A glycine sits in one of the helices of this binding site, and because it has no side chain, the backbone there lies open to whatever comes near. It belongs to an OST-HTH/LOTUS domain protein from the Rhizobium/Agrobacterium group.

The target sequence shown, which may be one domain of that protein: MPQKSKIDKALISMLSKAVTATADEDGWVNLGAVGSHVAKQSPEFDSRNYGFARLSDLVEATGKFDIDRSGRTQKGVLIHLKTVPTTTKK

The starting design, a 64-residue minibinder: MNESEKEEIMRVHNLGEDLFIKEGKSREEVIEIVKKEIPDPIMMKVLRWMLDDFEAEVEERKRQ

Predicted starting complex, target first:
Amino acid sequence: MPQKSKIDKALISMLSKAVTATADEDGWVNLGAVGSHVAKQSPEFDSRNYGFARLSDLVEATGKFDIDRSGRTQKGVLIHLKTVPTTTKK
Amino acid sequence: MNESEKEEIMRVHNLGEDLFIKEGKSREEVIEIVKKEIPDPIMMKVLRWMLDDFEAEVEERKRQ
Repeated sequence: MPQKSKIDKALISMLSKAVTATADEDGWVNLGAVGSHVAKQSPEFDSRNYGFARLSDLVEATGKFDIDRSGRTQKGVLIHLKTVPTTTKK
Repeated sequence: MNESEKEEIMRVHNLGEDLFIKEGKSREEVIEIVKKEIPDPIMMKVLRWMLDDFEAEVEERKRQ
């Protein structure tokens, strides 16, 4: 049984769905809200399954999200789907 | 996600910040206190993820 999973399309889809479902009008959402949504969908989910101690590190490693850690003790770590035009082809 | 869940997420965050960052309580003590306030297994998972980032903040403050 593999101890670590690789970041794949299924993971990225699950995280993107969670961000879209929880983000406000400006698109920023607290990492905890994203985590809450993922935990409800996949109770076995853990960032450590992918080799990351922190959920914020896993989300960053996907390359599909912007992360704002500047206010992590006041507002939390904030997540946004990348708003700069990304290559959505392939 | 509805607005009450968003408020609960921020409540967990604020409690964690107050207890861990401002009062300097241990990770385990914070978990026990918040569990009494918000006895929800999903929120407790969320708290643990938040504490991971709080710990990173404290570490960076020590480095200056």

That glycine is G32, and the binder faces it with its first and third helices. Nothing here has been tested at the bench: the structures and all effects on binding are a model's predictions. Each trial is compared with the working design, the best so far. Replaced residues always belong to the binder, and the partners they touch belong to the target.

What happens with M50F and D53E, both in the third helix? M50 only grazes the target's N30 and G32, while D53 hydrogen-bonds to S56 and rests on V77. Computed binding stays about level. F50 settles against N30 and G32, and the longer E53 adds L31, the S56 backbone and a salt bridge to R54. The binder's H13 loses its hydrogen bonds to the T73 and Q74 backbone, which may offset the gains.

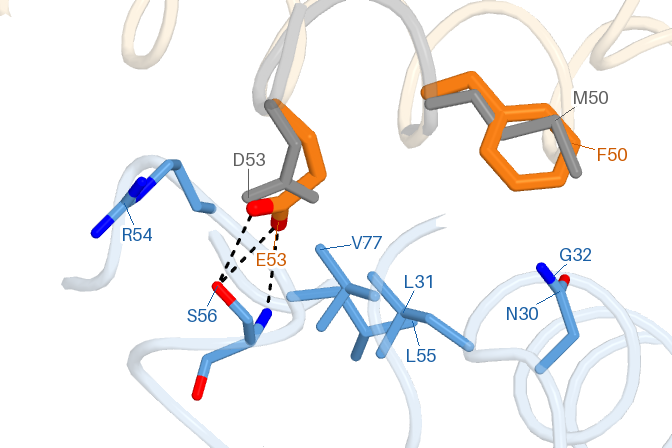
D53E and M50F near target N30, G32, R54 and S56, with old side chains gray, new ones orange and target residues blue. Only one of the repeated predictions is pictured each time, with dashes for its possible hydrogen bonds; some don't hold up in repeat predictions, and the text doesn't count them.

How do I42L and E57R fare? In the third helix, I42 lies against S36, A39 and K40, and E57 touches T73 and pairs with R72. The prediction hardly moves. L42 keeps S36 and K40, while R57 finds no lasting partner, so the salt bridge to R72 looks dispensable.

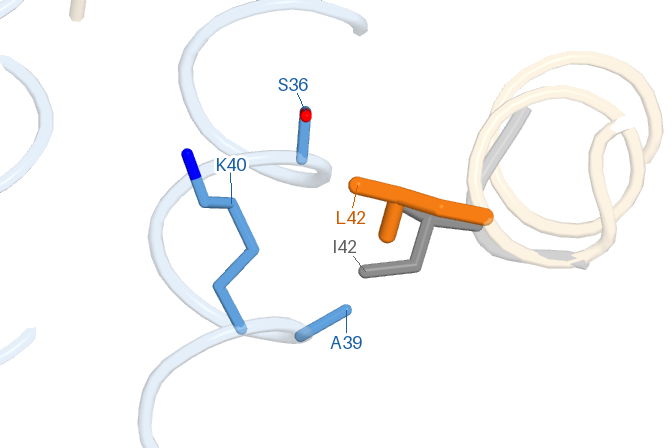
I42L beside target S36, A39 and K40.

What about I42E with D53Q? The first replaces the hydrocarbon against S36, A39 and K40, the second the acid bonded to S56. The pair is predicted to bind far worse. The model cannot place this binder with confidence, so there are no new contacts to read. Putting a charge into a packed spot may be costly, as may removing one near R54.

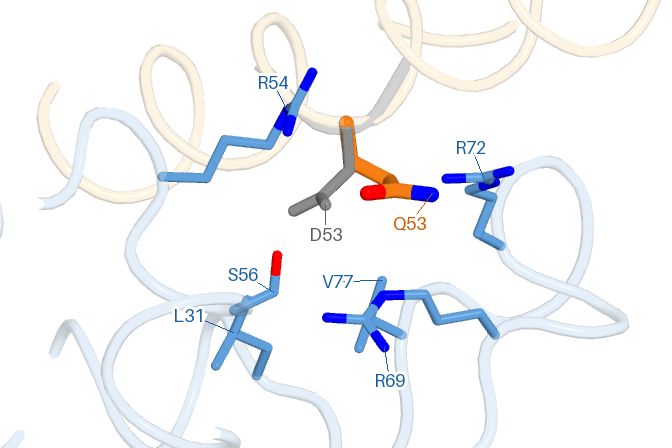
D53Q laid onto the earlier design's pose, near target R54, S56 and V77.

What do two alanines, V46A and E57A, do? V46, in the third helix, covers G32 and S36, and E57 contacts R72 and T73. The result is roughly a tie in the prediction. A46 keeps only G32, and A57 makes no regular contact. The binder's M10 and H13 pick up the target's K75, perhaps in compensation.

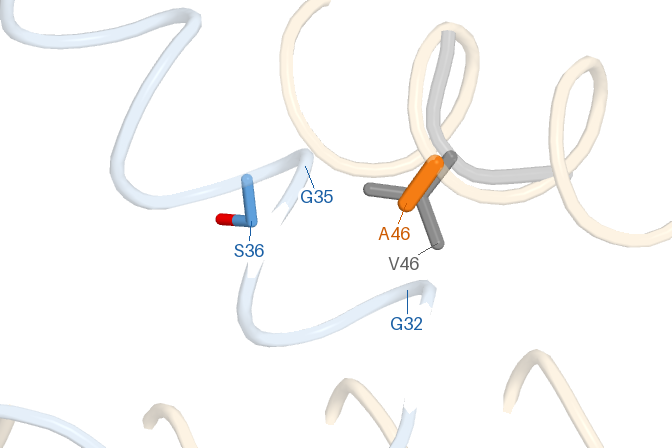
V46A facing target G32, G35 and S36.

And D52K together with D53E? These neighbors start out with D52 against R54 and D53 on S56 and V77. Computed binding is essentially unchanged. K52 only brushes A53 and R54, while E53 extends to L31 and R54 and forms a salt bridge with R72. A loss and a gain could be canceling, or both could be small.

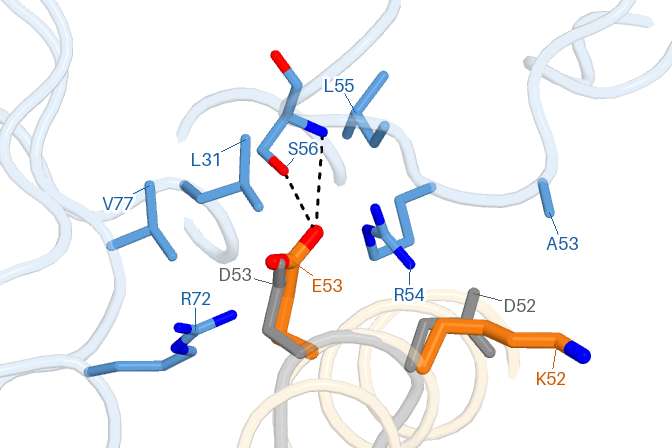
D52K and D53E near target A53, R54, S56 and R72.

Where does K6A with D53E lead? K6, in the first helix, forms a salt bridge with D24, and D53 again starts on S56 and V77. This variant draws about even in the prediction. A6 gives up D24, whereas E53 pairs with R54 and the binder's D52 pairs with R48. New charge pairs may be making up for the missing one.

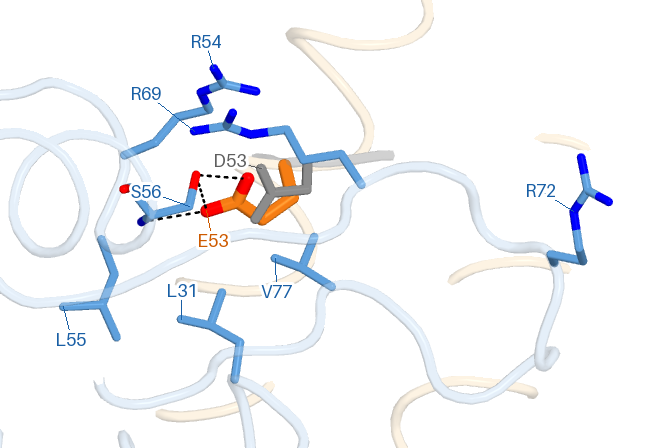
D53E among target L31, R54, S56 and V77.

What comes of K45E and E60D, both in the third helix? The binder's K45 hydrogen-bonds to the backbone of the target's P43 and F45, and E60 pairs with R72. Computed binding goes down. Neither new residue holds on to the target. Glutamate cannot donate hydrogen bonds to backbone carbonyls as lysine does, and aspartate has less reach than glutamate, so either replacement could be responsible.

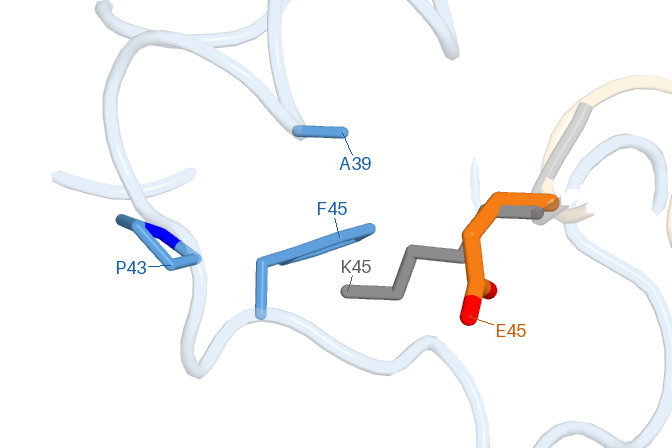
K45E next to target A39, P43 and F45.

How does K6R do alongside D53E? The old residues are the lysine paired with D24 and the aspartate on S56 and V77. This design is predicted to bind better and becomes the working design, carrying both replacements forward. R6 keeps D24 and adds a hydrogen bond to the T22 backbone. E53 touches L31, R54 and V77, bonds to both the side chain and backbone of S56, and pairs with R72.

The same glutamate with alanine at position 6 only ties, which points to a contribution from the arginine. Its broad guanidinium group can plausibly serve an acid and a backbone carbonyl at once.

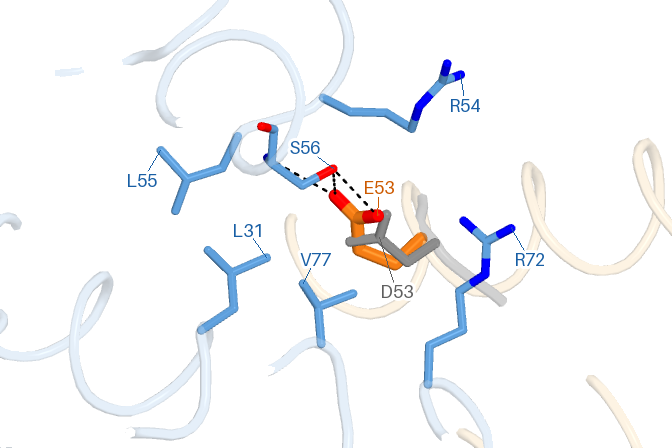
D53E with target L31, R54, S56, R72 and V77.

What follows from W49F and M50Y? In the third helix, W49 lies against the target's G35, A39, F45 and L55, while M50 scarcely meets N30 and G32. The variant comes out ahead in the prediction, and both replacements join the working design. F49 retains G35, F45 and L55 with a smaller ring. Y50 rests on L31 and G32 and hydrogen-bonds to N30 and the G32 backbone, and the binder's E5 gains a bond to S36.

An exposed glycine suits a flat ring, and tyrosine adds a hydroxyl that the earlier F50 lacks. That is an appealing explanation, but F49 arrives at the same time and may share the credit.

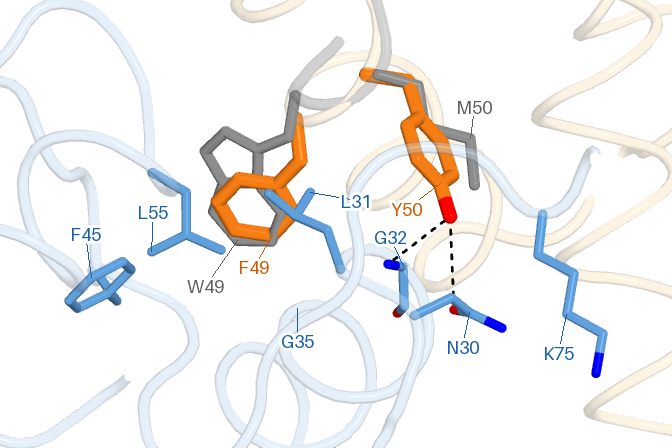
W49F and M50Y against target N30, L31, G32, G35, F45 and L55.

What is the effect of M1Q and K45M? M1, at the binder's tip, sits on T22 and A33, and K45 now touches A39 and bonds to the P43 backbone. The pair is predicted to bind worse. Q1 has no stable contact, and the binder's R6 loses T22. M45 lies against A39, P43 and F45 but cannot donate a hydrogen bond. As with K45E, losing the amine may matter, though so may losing the methionine at the tip.

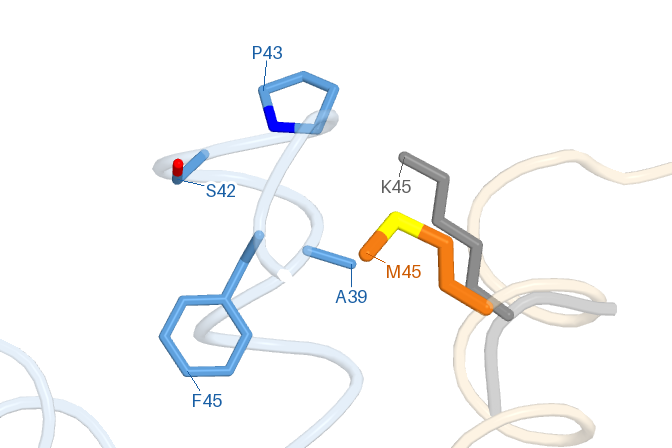
K45M by target A39, S42, P43 and F45.

How about M1I and V46T? M1 covers T22 and A33, and V46 covers G32 and S36. Computed binding drops sharply. I1 keeps only T22, T46 keeps only G32, and the binder's E53 leaves V77. Threonine's hydroxyl may sit poorly where valine has a methyl, but these modest contact changes do not fully explain so large a fall.

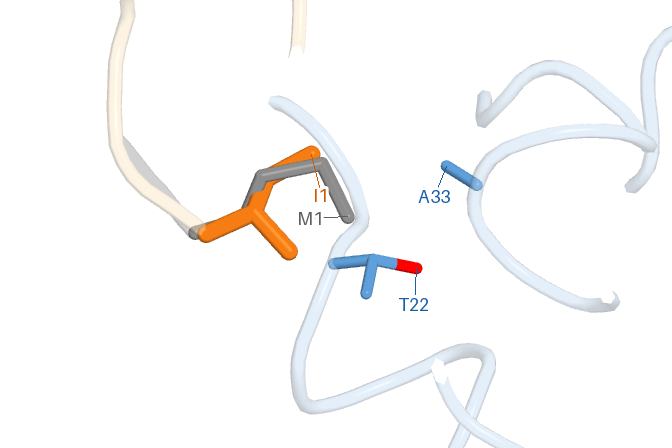
M1I near target T22 and A33.

What do Y50T and E53S bring? Y50 spans N30, L31 and G32. In the working design, E53 touches L31 and V77, pairs with R54, and bonds to S56 and the backbone of L55 and S56. The variant falls far behind in the prediction, with no reliable placement on the target. Both new side chains are probably too short to span those partners.

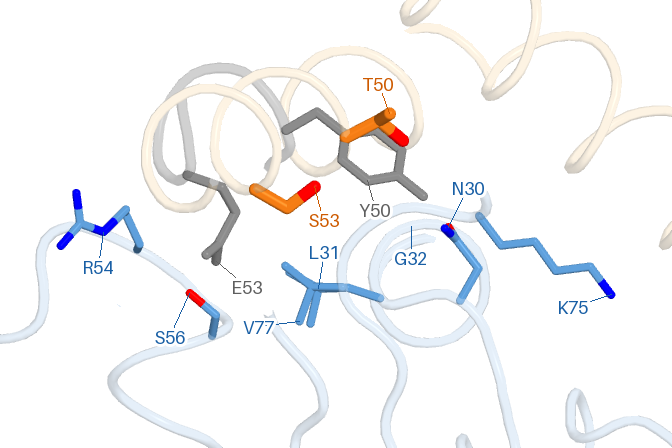
Y50T and E53S with target N30, G32, R54 and S56.

What if R6K is combined with V46A? R6 holds D24 and the T22 backbone, and V46 lies on G32 and S36. This design is predicted to bind much worse. K6 keeps only D24 and A46 only G32. The binder's E5 and I42 also lose S36, and I42 loses A39. An earlier design with both K6 and A46 ties with the start, so the cost seems to depend on context, here perhaps a wider loosening around S36.

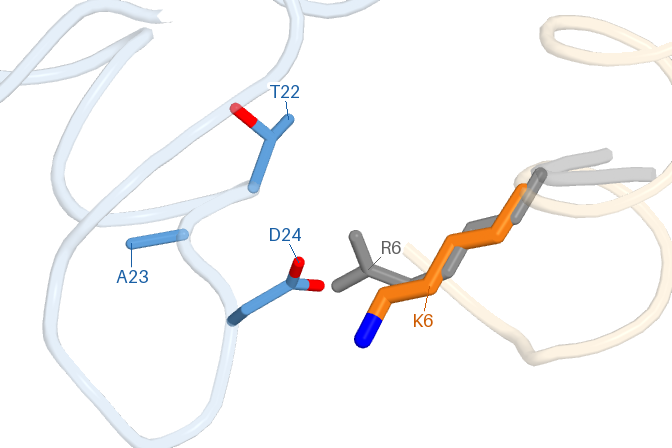
R6K beside target T22, A23 and D24.

Where do M43R and E53D leave things? M43, in the third helix, just skims S36, while E53 reaches from L31 to V77. Computed binding goes down. R43 is as marginal as the methionine. D53 keeps R54 and the S56 side chain but loses L31, V77 and the backbone bonds, and the binder's E5 loses S36. The shorter acid is the likelier cause, although it is not tested alone.

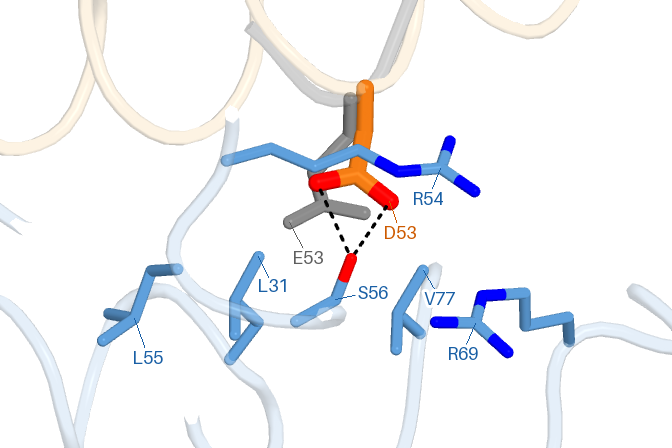
E53D near target L31, R54, L55, S56 and V77.

How do E5N and R6K play out in the first helix? E5 bonds to S36 and pairs with K40, and R6 links T22 and D24. The pair comes out behind in the prediction. N5, shorter and neutral, hardly reaches S36 or K40, and K6 again holds only D24. Thinning these polar links probably weakens the helix's hold.

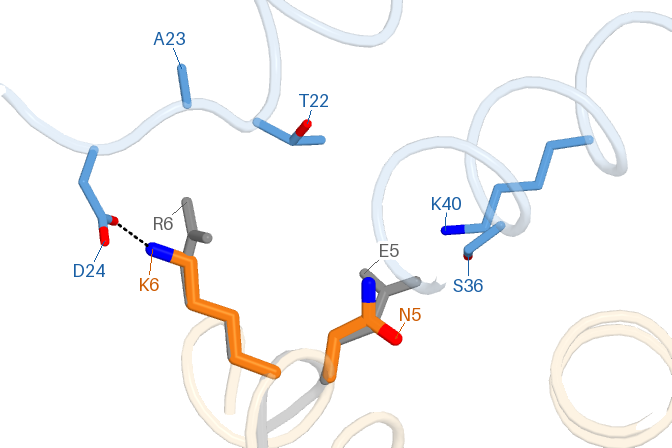
E5N and R6K facing target T22, D24, S36 and K40.

What happens with I9K and E60R? I9, in the first helix, rests on G32 and A33, and E60 now forms a salt bridge with R54. The variant is predicted to bind far worse. K9 shifts to A33 and S36, R60 puts a positive charge close to R54, and the binder's E5, R6 and V46 each lose a contact. Both a charge on a nonpolar patch and repulsion from the arginine could contribute.

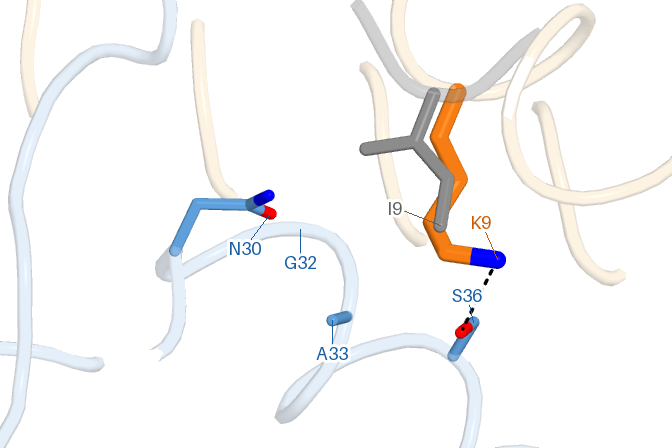
I9K by target N30, G32, A33 and S36.

What about I42F and Y50L? I42 contacts S36, A39 and K40, while Y50 covers L31 and bonds to N30 and G32. Computed binding falls steeply. F42 loses S36, and L50 touches only G32. Leucine has no hydroxyl to replace tyrosine's hydrogen bonds, and the phenylalanine may be too bulky for its spot.

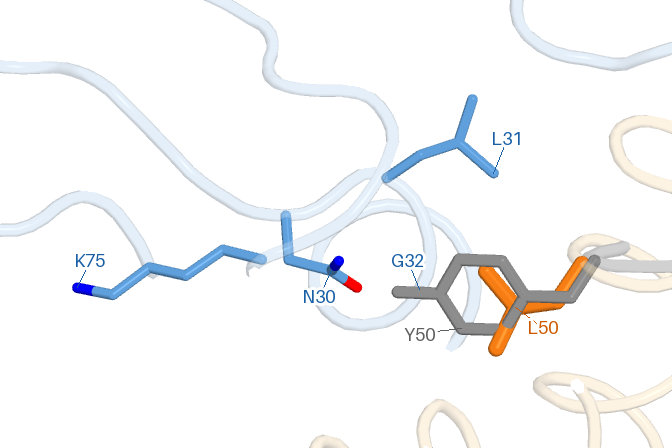
Y50L with target N30, L31, G32 and K75.

And Y50L paired with E53Q? These replace the ring at N30 and G32 and the acid at R54 and S56. The design lands far behind in the prediction, and the model finds no dependable arrangement for the complex. Glutamine has glutamate's length without its charge, so the salt bridge may matter, but Y50L could also account for the loss.

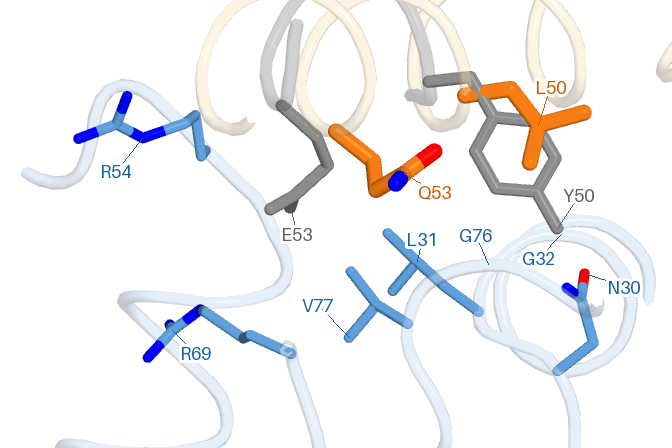
Y50L and E53Q near target N30, G32, R54 and V77.

How does M1P go with Y50L? M1 lies on T22 and A33, and Y50 on N30, L31 and G32. The pair is predicted to bind worse. P1 keeps only T22, L50 barely meets G32, and the binder's R6 and M10 lose T22 and K75 respectively. Every variant that removes the tyrosine falls behind, which suggests it matters, though each carries another replacement too.

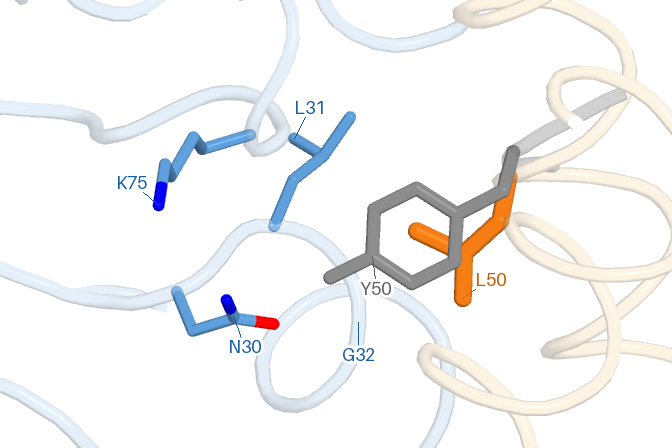
Y50L beside target N30, L31 and G32.

The best design overall carries K6R, W49F, M50Y and D53E. It is predicted to bind far better than the start, and its modelled interface is confident.

Its sequence: MNESEREEIMRVHNLGEDLFIKEGKSREEVIEIVKKEIPDPIMMKVLRFYLDEFEAEVEERKRQ

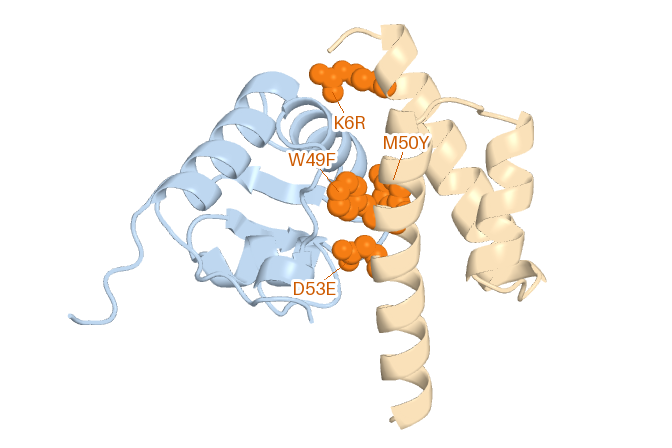
The final complex, with the target pale blue, the binder pale orange and the side chains that differ from the start as orange spheres.

So what does this target want from a binder? With replacements made in pairs, single positions are hard to judge, but the predictions favor a nonpolar center: I9 and V46 over the target's G32, A33 and S36, I42 against A39 and K40, and F49 on G35, F45 and L55. Beside it they favor tyrosine at binder position 50, offering both a ring and hydrogen bonds to N30 and G32, and glutamate at 53, long enough to join R54, S56 and the nearby backbone.

Around the edge, they favor the binder's M1 on T22 and A33, E5 toward K40, R6 across T22 and D24, K45 at the P43 backbone and E60 near R54. Binder position 57 appears tolerant, at least in the starting design. The predictions argue against charged or polar residues in the packed center, shorter or neutral residues at 53, giving up the tyrosine at 50, and a positive charge at 60 facing the target's R54.